The target is the bacterial cold shock-like protein CspA.

Target sequence: MATGTVKWFNDVKGFGFITPDDGSDDLFAHFSEIQAKGFKSLQENQRVSFDVKRGPKGKQAANIQPL

Starting nanobody, numbered sequentially along its chain: QLQLVESGGGLVQAGGSMRLSCAASGTISADYYGWHRQAPGKQRELVARIAGGSTDYDDSVKGRFTISRDNTKNTVYLQMNSLKVEDTAVYYCAAITYDVGPGGVDDFDYWGQGTQVTVSS

In silico complex, binder last:
Amino acid sequence: MATGTVKWFNDVKGFGFITPDDGSDDLFAHFSEIQAKGFKSLQENQRVSFDVKRGPKGKQAANIQPL
Amino acid sequence: QLQLVESGGGLVQAGGSMRLSCAASGTISADYYGWHRQAPGKQRELVARIAGGSTDYDDSVKGRFTISRDNTKNTVYLQMNSLKVEDTAVYYCAAITYDVGPGGVDDFDYWGQGTQVTVSS
């Protein structure tokens, strides 16, 4: 589990990027990985926890939880 | 390339049901599909989306509309129940593909031509 801050997220297209706290490169975030009861979206500067997974298109955030 | 063709629209009485279909074809496949609608004088709005096993719905349609996908037919559906006059709009199927690389993300949007849904009282 890692933590970071949402850099930006496009609600309509369902993706954005998270800046990890540990200084590693920004990480792709897709709405399908967001753990929310309502519409799965993130806000700029929102604090989140997440796992890092390697998919066919490289590293991305998984199991994204609002903090 | 990816082509999207909507069908199933038409005239329906309020309280009725209708199912829209979006047939996808081409050399590229997409995992993210959404239904959007545009009523006269309004901006186009996202109604429902599906990617993998995840779905999202606009609050105005939650509980009435269901998005689904049949991978064997490469077709996405929007089942619309308990239709209201305010659901009258042109409905568009959209798909999004992503190319995530060192410089960020390149995304590509694909749109159908739209299908008219008219709900009469």
């Amino acid at each position: 589990m890692a933590t970071g801050t949402v850099k930006w997220f496009n609600d309509v297209k369902g993706f954005g990027f998270i800046t990890p706290d540990d200084g590693s490169d920004d990480l792709f975030a897709h709405f399908s990985e967001i753990q929310a009861k309502g519409f799965k979206s993130l806000q700029e500067n929102q604090r989140v926890s997440f796992d890092v997974k390697r998919g066919p298109k490289g590293k991305q955030a998984a199991n994204i939880q609002p903090l | 390339q990816l082509q999207l063709v909507e069908s199933g629209g038409g005239l329906v009485q309020a309280g009725g049901s209708m199912r829209l279909s979006c047939a996808a074809s081409g050399t590229i496949s997409a995992d993210y599909y959404g239904w959007h609608r545009q009523a006269p004088g309004k901006q186009r709005e996202l109604v429902a989306r599906i990617a993998g096993g995840s779905t999202d719905y606009d609050d105005s349609v939650k509980g009435r509309f269901t998005i689904s996908r049949d991978n064997t037919k490469n077709t996405v559906y929007l089942q619309m129940n308990s239709l209201k006059v305010e659901d009258t709009a042109v409905y568009y199927c959209a798909a999004i593909t992503y190319d995530v690389g060192p410089g960020g993300v390149d995304d590509f949007d694909y749109w159908g031509q739209g299908t008219q849904v008219t709900v009469s009282s």

All structures and binding effects described here were predicted, and none was measured.

The first design combined the swaps R49P and Y98M. In the binder's CDR2, R49 hydrogen-bonded to the backbone of target D11 and K40 and lay against F31 and F39. In CDR3, Y98 touched target F15, F28 and H30 and formed hydrogen bonds with K13, H30 and K57. The pair made predicted binding much worse than that of the starting nanobody, the initial reference. No reliable pose emerged. Both swaps removed hydrogen-bonding groups, but their effects could not be separated.

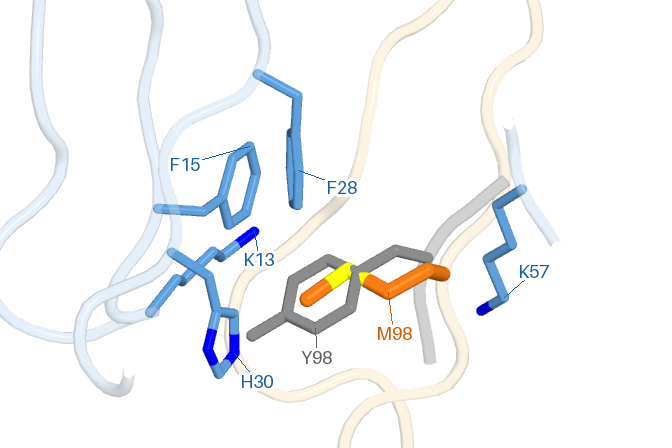
Y98M overlaid on the reference pose, with the old side chain gray, the new one orange, and target K13, F15, F28, H30 and K57 blue. These views use one predicted model apiece and draw its polar contacts as dashes; the text counts only contacts that most of the models share.

Next came A51H and D56Q in CDR2. Both original residues touched target F31, while D56 also met F39 and held K40 by a salt bridge and a hydrogen bond to its backbone. Relative to the reference, predicted affinity was lowered. The binder could not be placed with confidence, though two larger side chains may have crowded target F31.

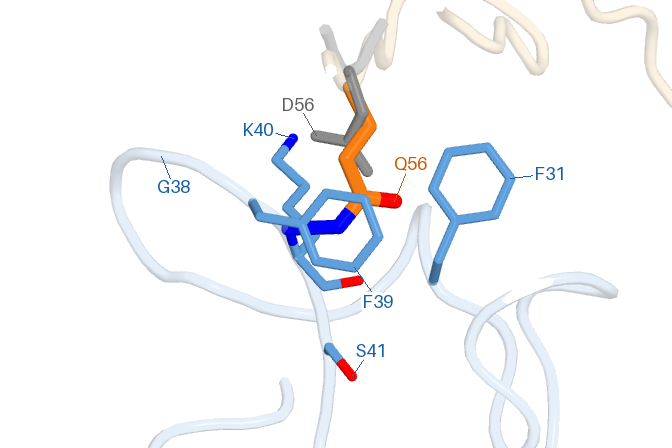
D56Q beside target F31, G38, F39, K40 and S41.

I50H changed a CDR2 residue that only grazed target F31, and its partner Y98N removed the ring lying against target F15, F28 and H30. This variant was predicted to bind far worse. Its pose was uncertain. Lost aromatic packing was a plausible cause, as was a disturbance of CDR2 by the histidine.

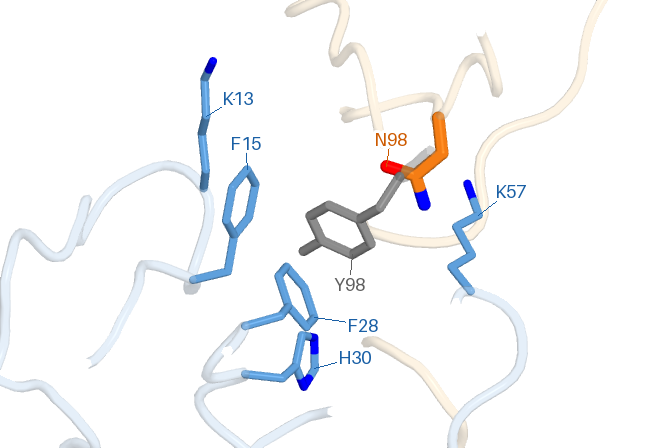
Y98N among target K13, F15, F28, H30 and K57.

D56F alone replaced the carboxylate that engaged target K40 next to F31 and F39. With this swap, binding was expected to decrease relative to the reference. No dependable pose was found. Although the neighborhood was aromatic, a phenyl ring apparently could not make up for the small, polar aspartate.

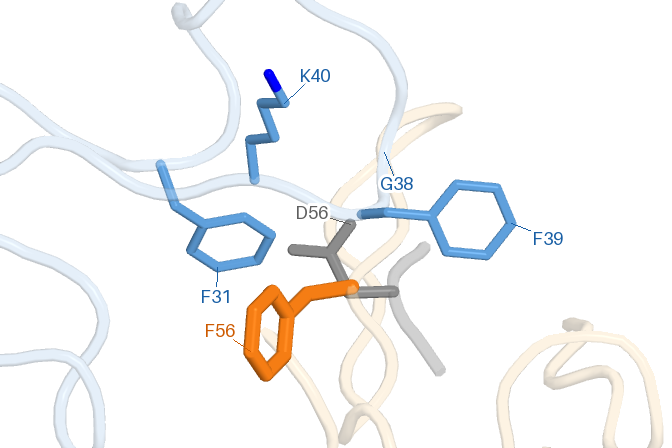
D56F with target F31, G38, F39 and K40.

R49K kept the positive charge of the residue that spanned the backbone of target D11 and K40. Were the binder to take it on, the predicted result would be a large loss of binding. The model gave no trustworthy pose. Charge alone seemed insufficient: arginine's flat guanidinium can donate hydrogen bonds in several directions and lie against aromatic rings, which lysine imitates poorly.

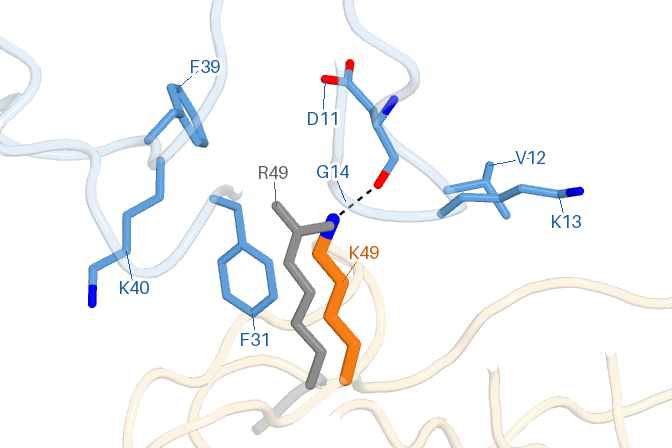
R49K near target D11, V12, K13, F31, F39 and K40.

In CDR3, V105W enlarged a side chain resting on target F15 and F17. The swap made no appreciable difference to predicted binding and was not retained. Tryptophan kept both contacts and also reached target W8, so the added surface may have been offset by the cost of fitting a bulky ring.

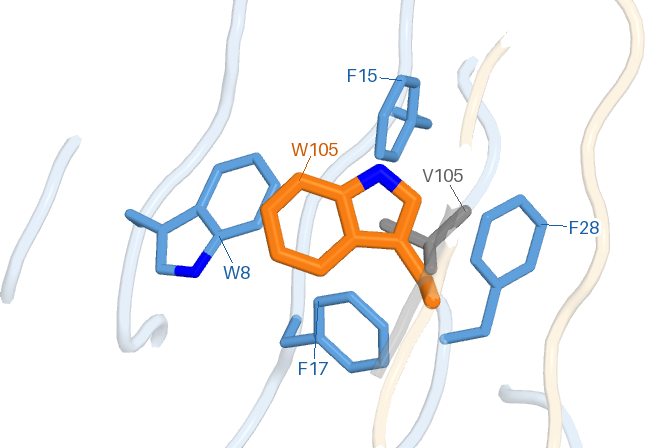
V105W against target W8, F15, F17 and F28.

One position earlier, G104W replaced a glycine that scarcely reached target F17. Predicted affinity was raised, and this design became the reference. The tryptophan itself still only brushed F17, but contacts shifted around it. Binder V100 met target K57, binder P102 met target D25, and binder G103 formed a hydrogen bond with target D26, backbone to backbone. Binder Y98 gave up its packing on target F15 and its bond to K13. The benefit probably came from a reshaped loop.

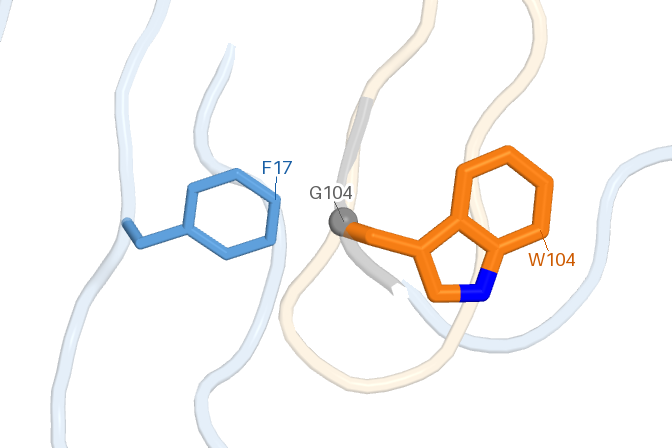
G104W next to target F17.

R49A cut away the side chain that bonded to target D11 and K40 and covered F31 and F39. The variant was predicted to bind far worse than the new reference. It had no well-defined pose, consistent with a methyl group supplying neither the reach nor the hydrogen bonds of arginine.

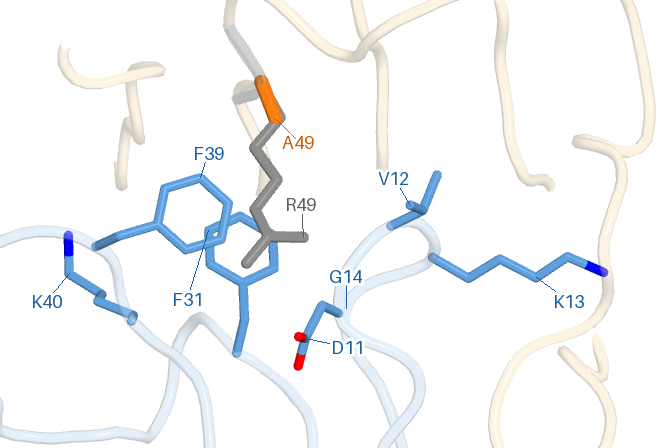
R49A overlaid on the reference pose near target D11, F31, F39 and K40.

V105W was then made alongside W104, in a loop where the valine touched target W8, F15, F17 and F28. In this setting, binding was expected to fall sharply. The new ring missed target F28, and the loop lost its recently gained contacts with target D25, D26 and K57. A swap that had been neutral earlier thus appeared incompatible with the rearranged loop.

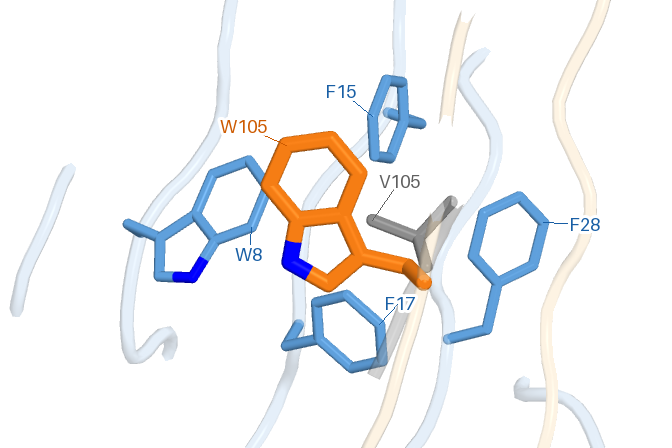
V105W in the W104 background, with target W8, F15, F17 and F28.

R49M was paired with D107Q. The arginine bonded to the target backbone at D11 and K40, while D107 in CDR3 formed a salt bridge with target K13 and touched F15. Adopting both would bring a large predicted loss of binding. No convincing pose remained. Methionine offered length without arginine's hydrogen bonds, and glutamine lacked the charge for a salt bridge, so either could have contributed.

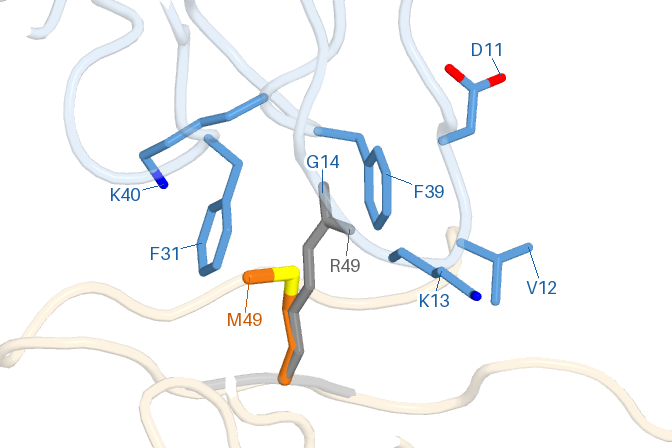
R49M superimposed on the reference pose beside target D11, K13, F31, F39 and K40.

I96Y and D106K both lay in CDR3, where I96 leaned on target K13 and D106 had no lasting target contact. Together they improved predicted binding and were carried into the reference. Neither new side chain engaged the target steadily. In CDR1, however, binder D31 gained a salt bridge with target K57, while binder Y32 met target H30 and moved its hydrogen bond from the backbone of V12 to that of K13. Salt bridges from binder D56 to target K40 and binder D109 to target K13 disappeared. The gain seemed indirect and could not be assigned to one swap.

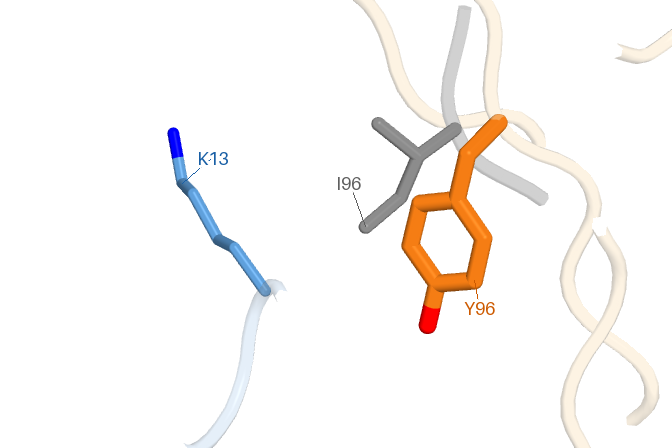
I96Y beside target K13.

D56N and Y98F were tried together. D56 touched target F31, F39 and K40 and bonded to the K40 backbone, while Y98 lay against target F28, H30 and K57. Computed affinity was greatly lowered. Both replacements kept their predecessors' contacts. Binder T55 lost its backbone hydrogen bond to target K40, and binder R49 gained a bond to the backbone of target V12. These small shifts did not readily explain so large a drop.

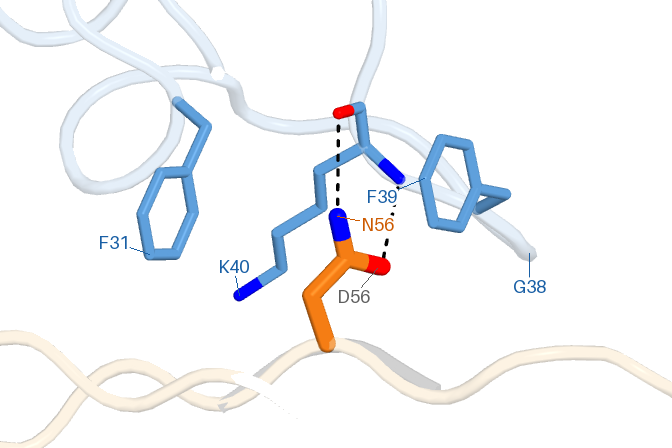
D56N with target F31, G38, F39 and K40.

In CDR3, V100I extended a side chain touching target F28 and K57, and F108K replaced one without a persistent target contact. This variant was predicted to bind better and became the reference. Isoleucine kept the same partners and lysine found no steady one, so the contacts left the gain unexplained. Fuller packing at position 100 or altered loop behavior from position 108 might have been responsible.

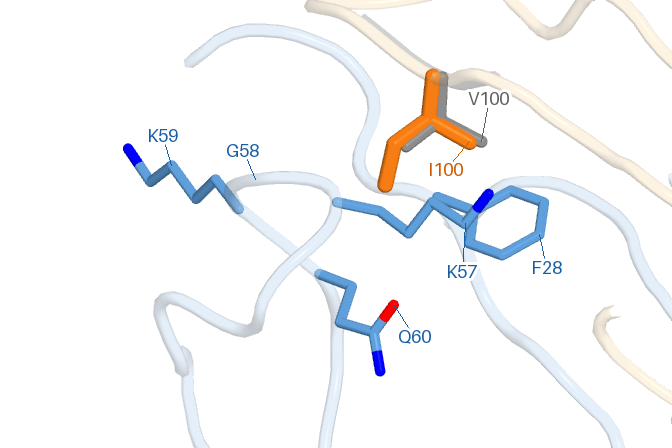
V100I among target F28, K57, G58, K59 and Q60.

R49Y and Y57W changed two CDR2 residues, the arginine bridging target D11 and K40 and a tyrosine that skimmed target F39. With both in place, binding was expected to decrease steeply. The pose could not be established. Position 57 was not tested alone, but the result fitted the earlier evidence that arginine was hard to replace.

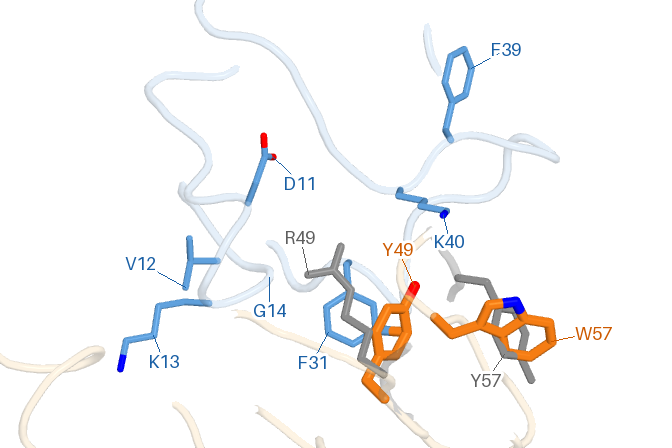
R49Y and Y57W near target D11, F31, F39 and K40.

Another design joined D56Q to Y98F, altering the aspartate on target F31, F39 and K40 and the tyrosine on target F28, H30 and K57. Taking on both would mean a loss of predicted binding. Phenylalanine preserved the tyrosine's contacts, whereas glutamine kept the bond to target K40 but slipped off F39. Binder R49 lost its hold on target F39 and K40, and binder V105 left target W8. New contacts from binder R49 to target V12 and binder D107 to target K13 evidently did not compensate. The longer glutamine may have displaced R49, although the missing tyrosine hydroxyl could also have mattered.

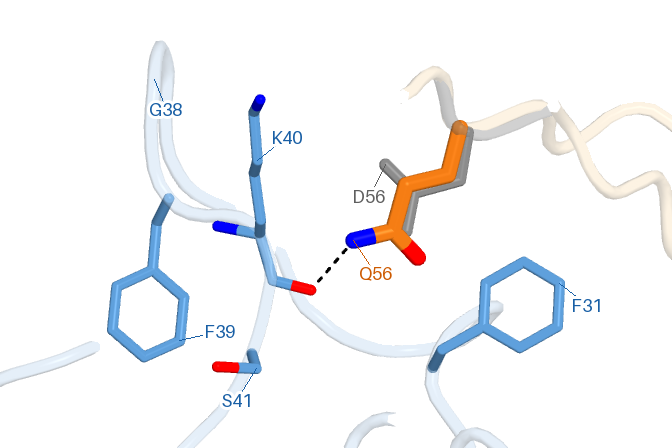
D56Q alongside target F31, G38, F39, K40 and S41.

D56W and V105Y placed rings at two sites, one facing target F31, F39 and K40, the other facing target W8, F15, F17 and F28. They made modelled binding much worse. Tryptophan only grazed target K40, and tyrosine missed F28. Binder R49 and framework residue L46 both lost contact with target F39, and R49 also lost its bond to K40. Excess bulk at either site could have unseated the binder.

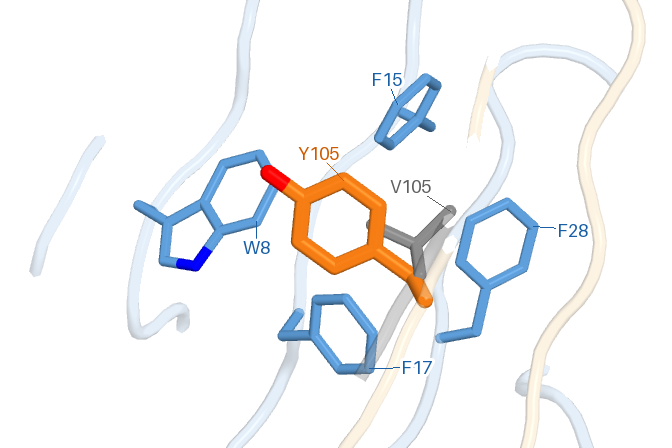
V105Y against target W8, F15, F17 and F28.

Y98T alone removed the ring that rested on target F28, H30 and K57. Relative to the reference, predicted affinity was much lower. Threonine retained the backbone hydrogen bond to target K57 and touched F15, but lost the ring's packing. Binder D56 regained its salt bridge with target K40 without rescuing the design, suggesting that the tyrosine's broad surface mattered more.

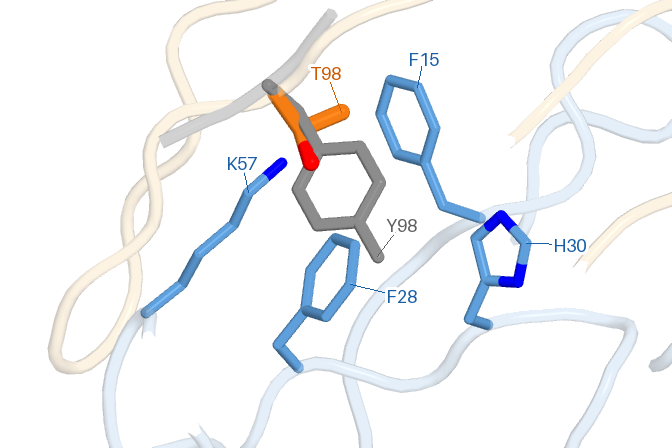
Y98T with target F15, F28, H30 and K57.

D56G removed the side chain that fitted against target F31, F39 and K40. The variant was predicted to bind worse. Glycine made only glancing contact with target G38 and F39, and the hydrogen bonds from binder positions 55 and 56 to target K40 vanished, although binder D107 gained packing on target K13. Aspartate probably both filled this site and steadied the neighboring backbone.

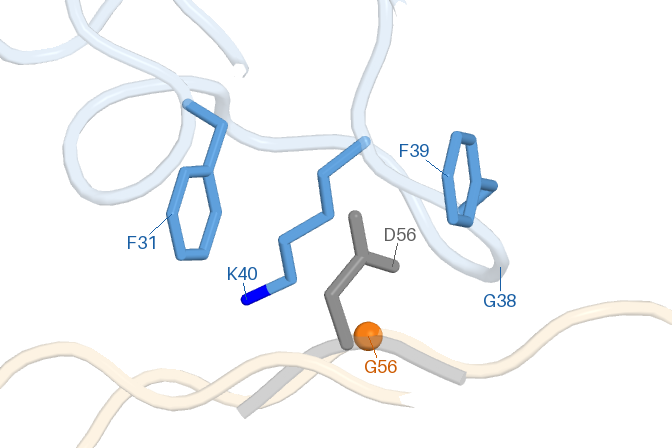
D56G beside target F31, G38, F39 and K40.

The best design overall carried I96Y, V100I, G104W, D106K and F108K. It was predicted to bind far better than the starting nanobody, and its interface was modelled with confidence.

Final sequence: QLQLVESGGGLVQAGGSMRLSCAASGTISADYYGWHRQAPGKQRELVARIAGGSTDYDDSVKGRFTISRDNTKNTVYLQMNSLKVEDTAVYYCAAYTYDIGPGWVKDKDYWGQGTQVTVSS

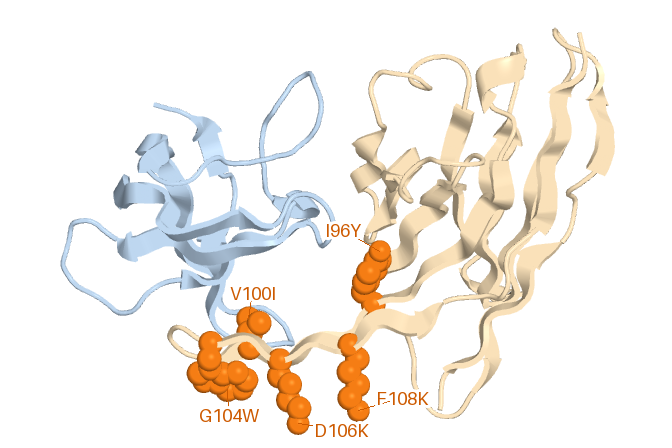
The whole final complex, with the target pale blue, the binder pale orange and the side chains that differ from the start as orange spheres.

Taken together, the predictions favored a binder that covered CspA's exposed aromatic residues while hydrogen-bonding to the nearby backbone. At target F31, F39 and K40, they favored arginine at binder position 49 and the compact, polar aspartate at 56, supported by L46, A51 and T55. Every design that changed 49 or 56 fared worse, even with a chemically similar residue.

In CDR3, the preference was for tyrosine at 98 against target F28, H30 and K57, a branched aliphatic residue at 100, and a small valine at 105 among target W8, F15, F17 and F28. Acidic binder residues D31 and D107 paired with target K57 and K13, although neither was tested alone. The predicted gains came largely with swaps at CDR3 positions that ended up with little direct contact, most clearly tryptophan at 104. The changes to avoid were replacing binder R49, D56 or Y98, and enlarging V105 once W104 was in place.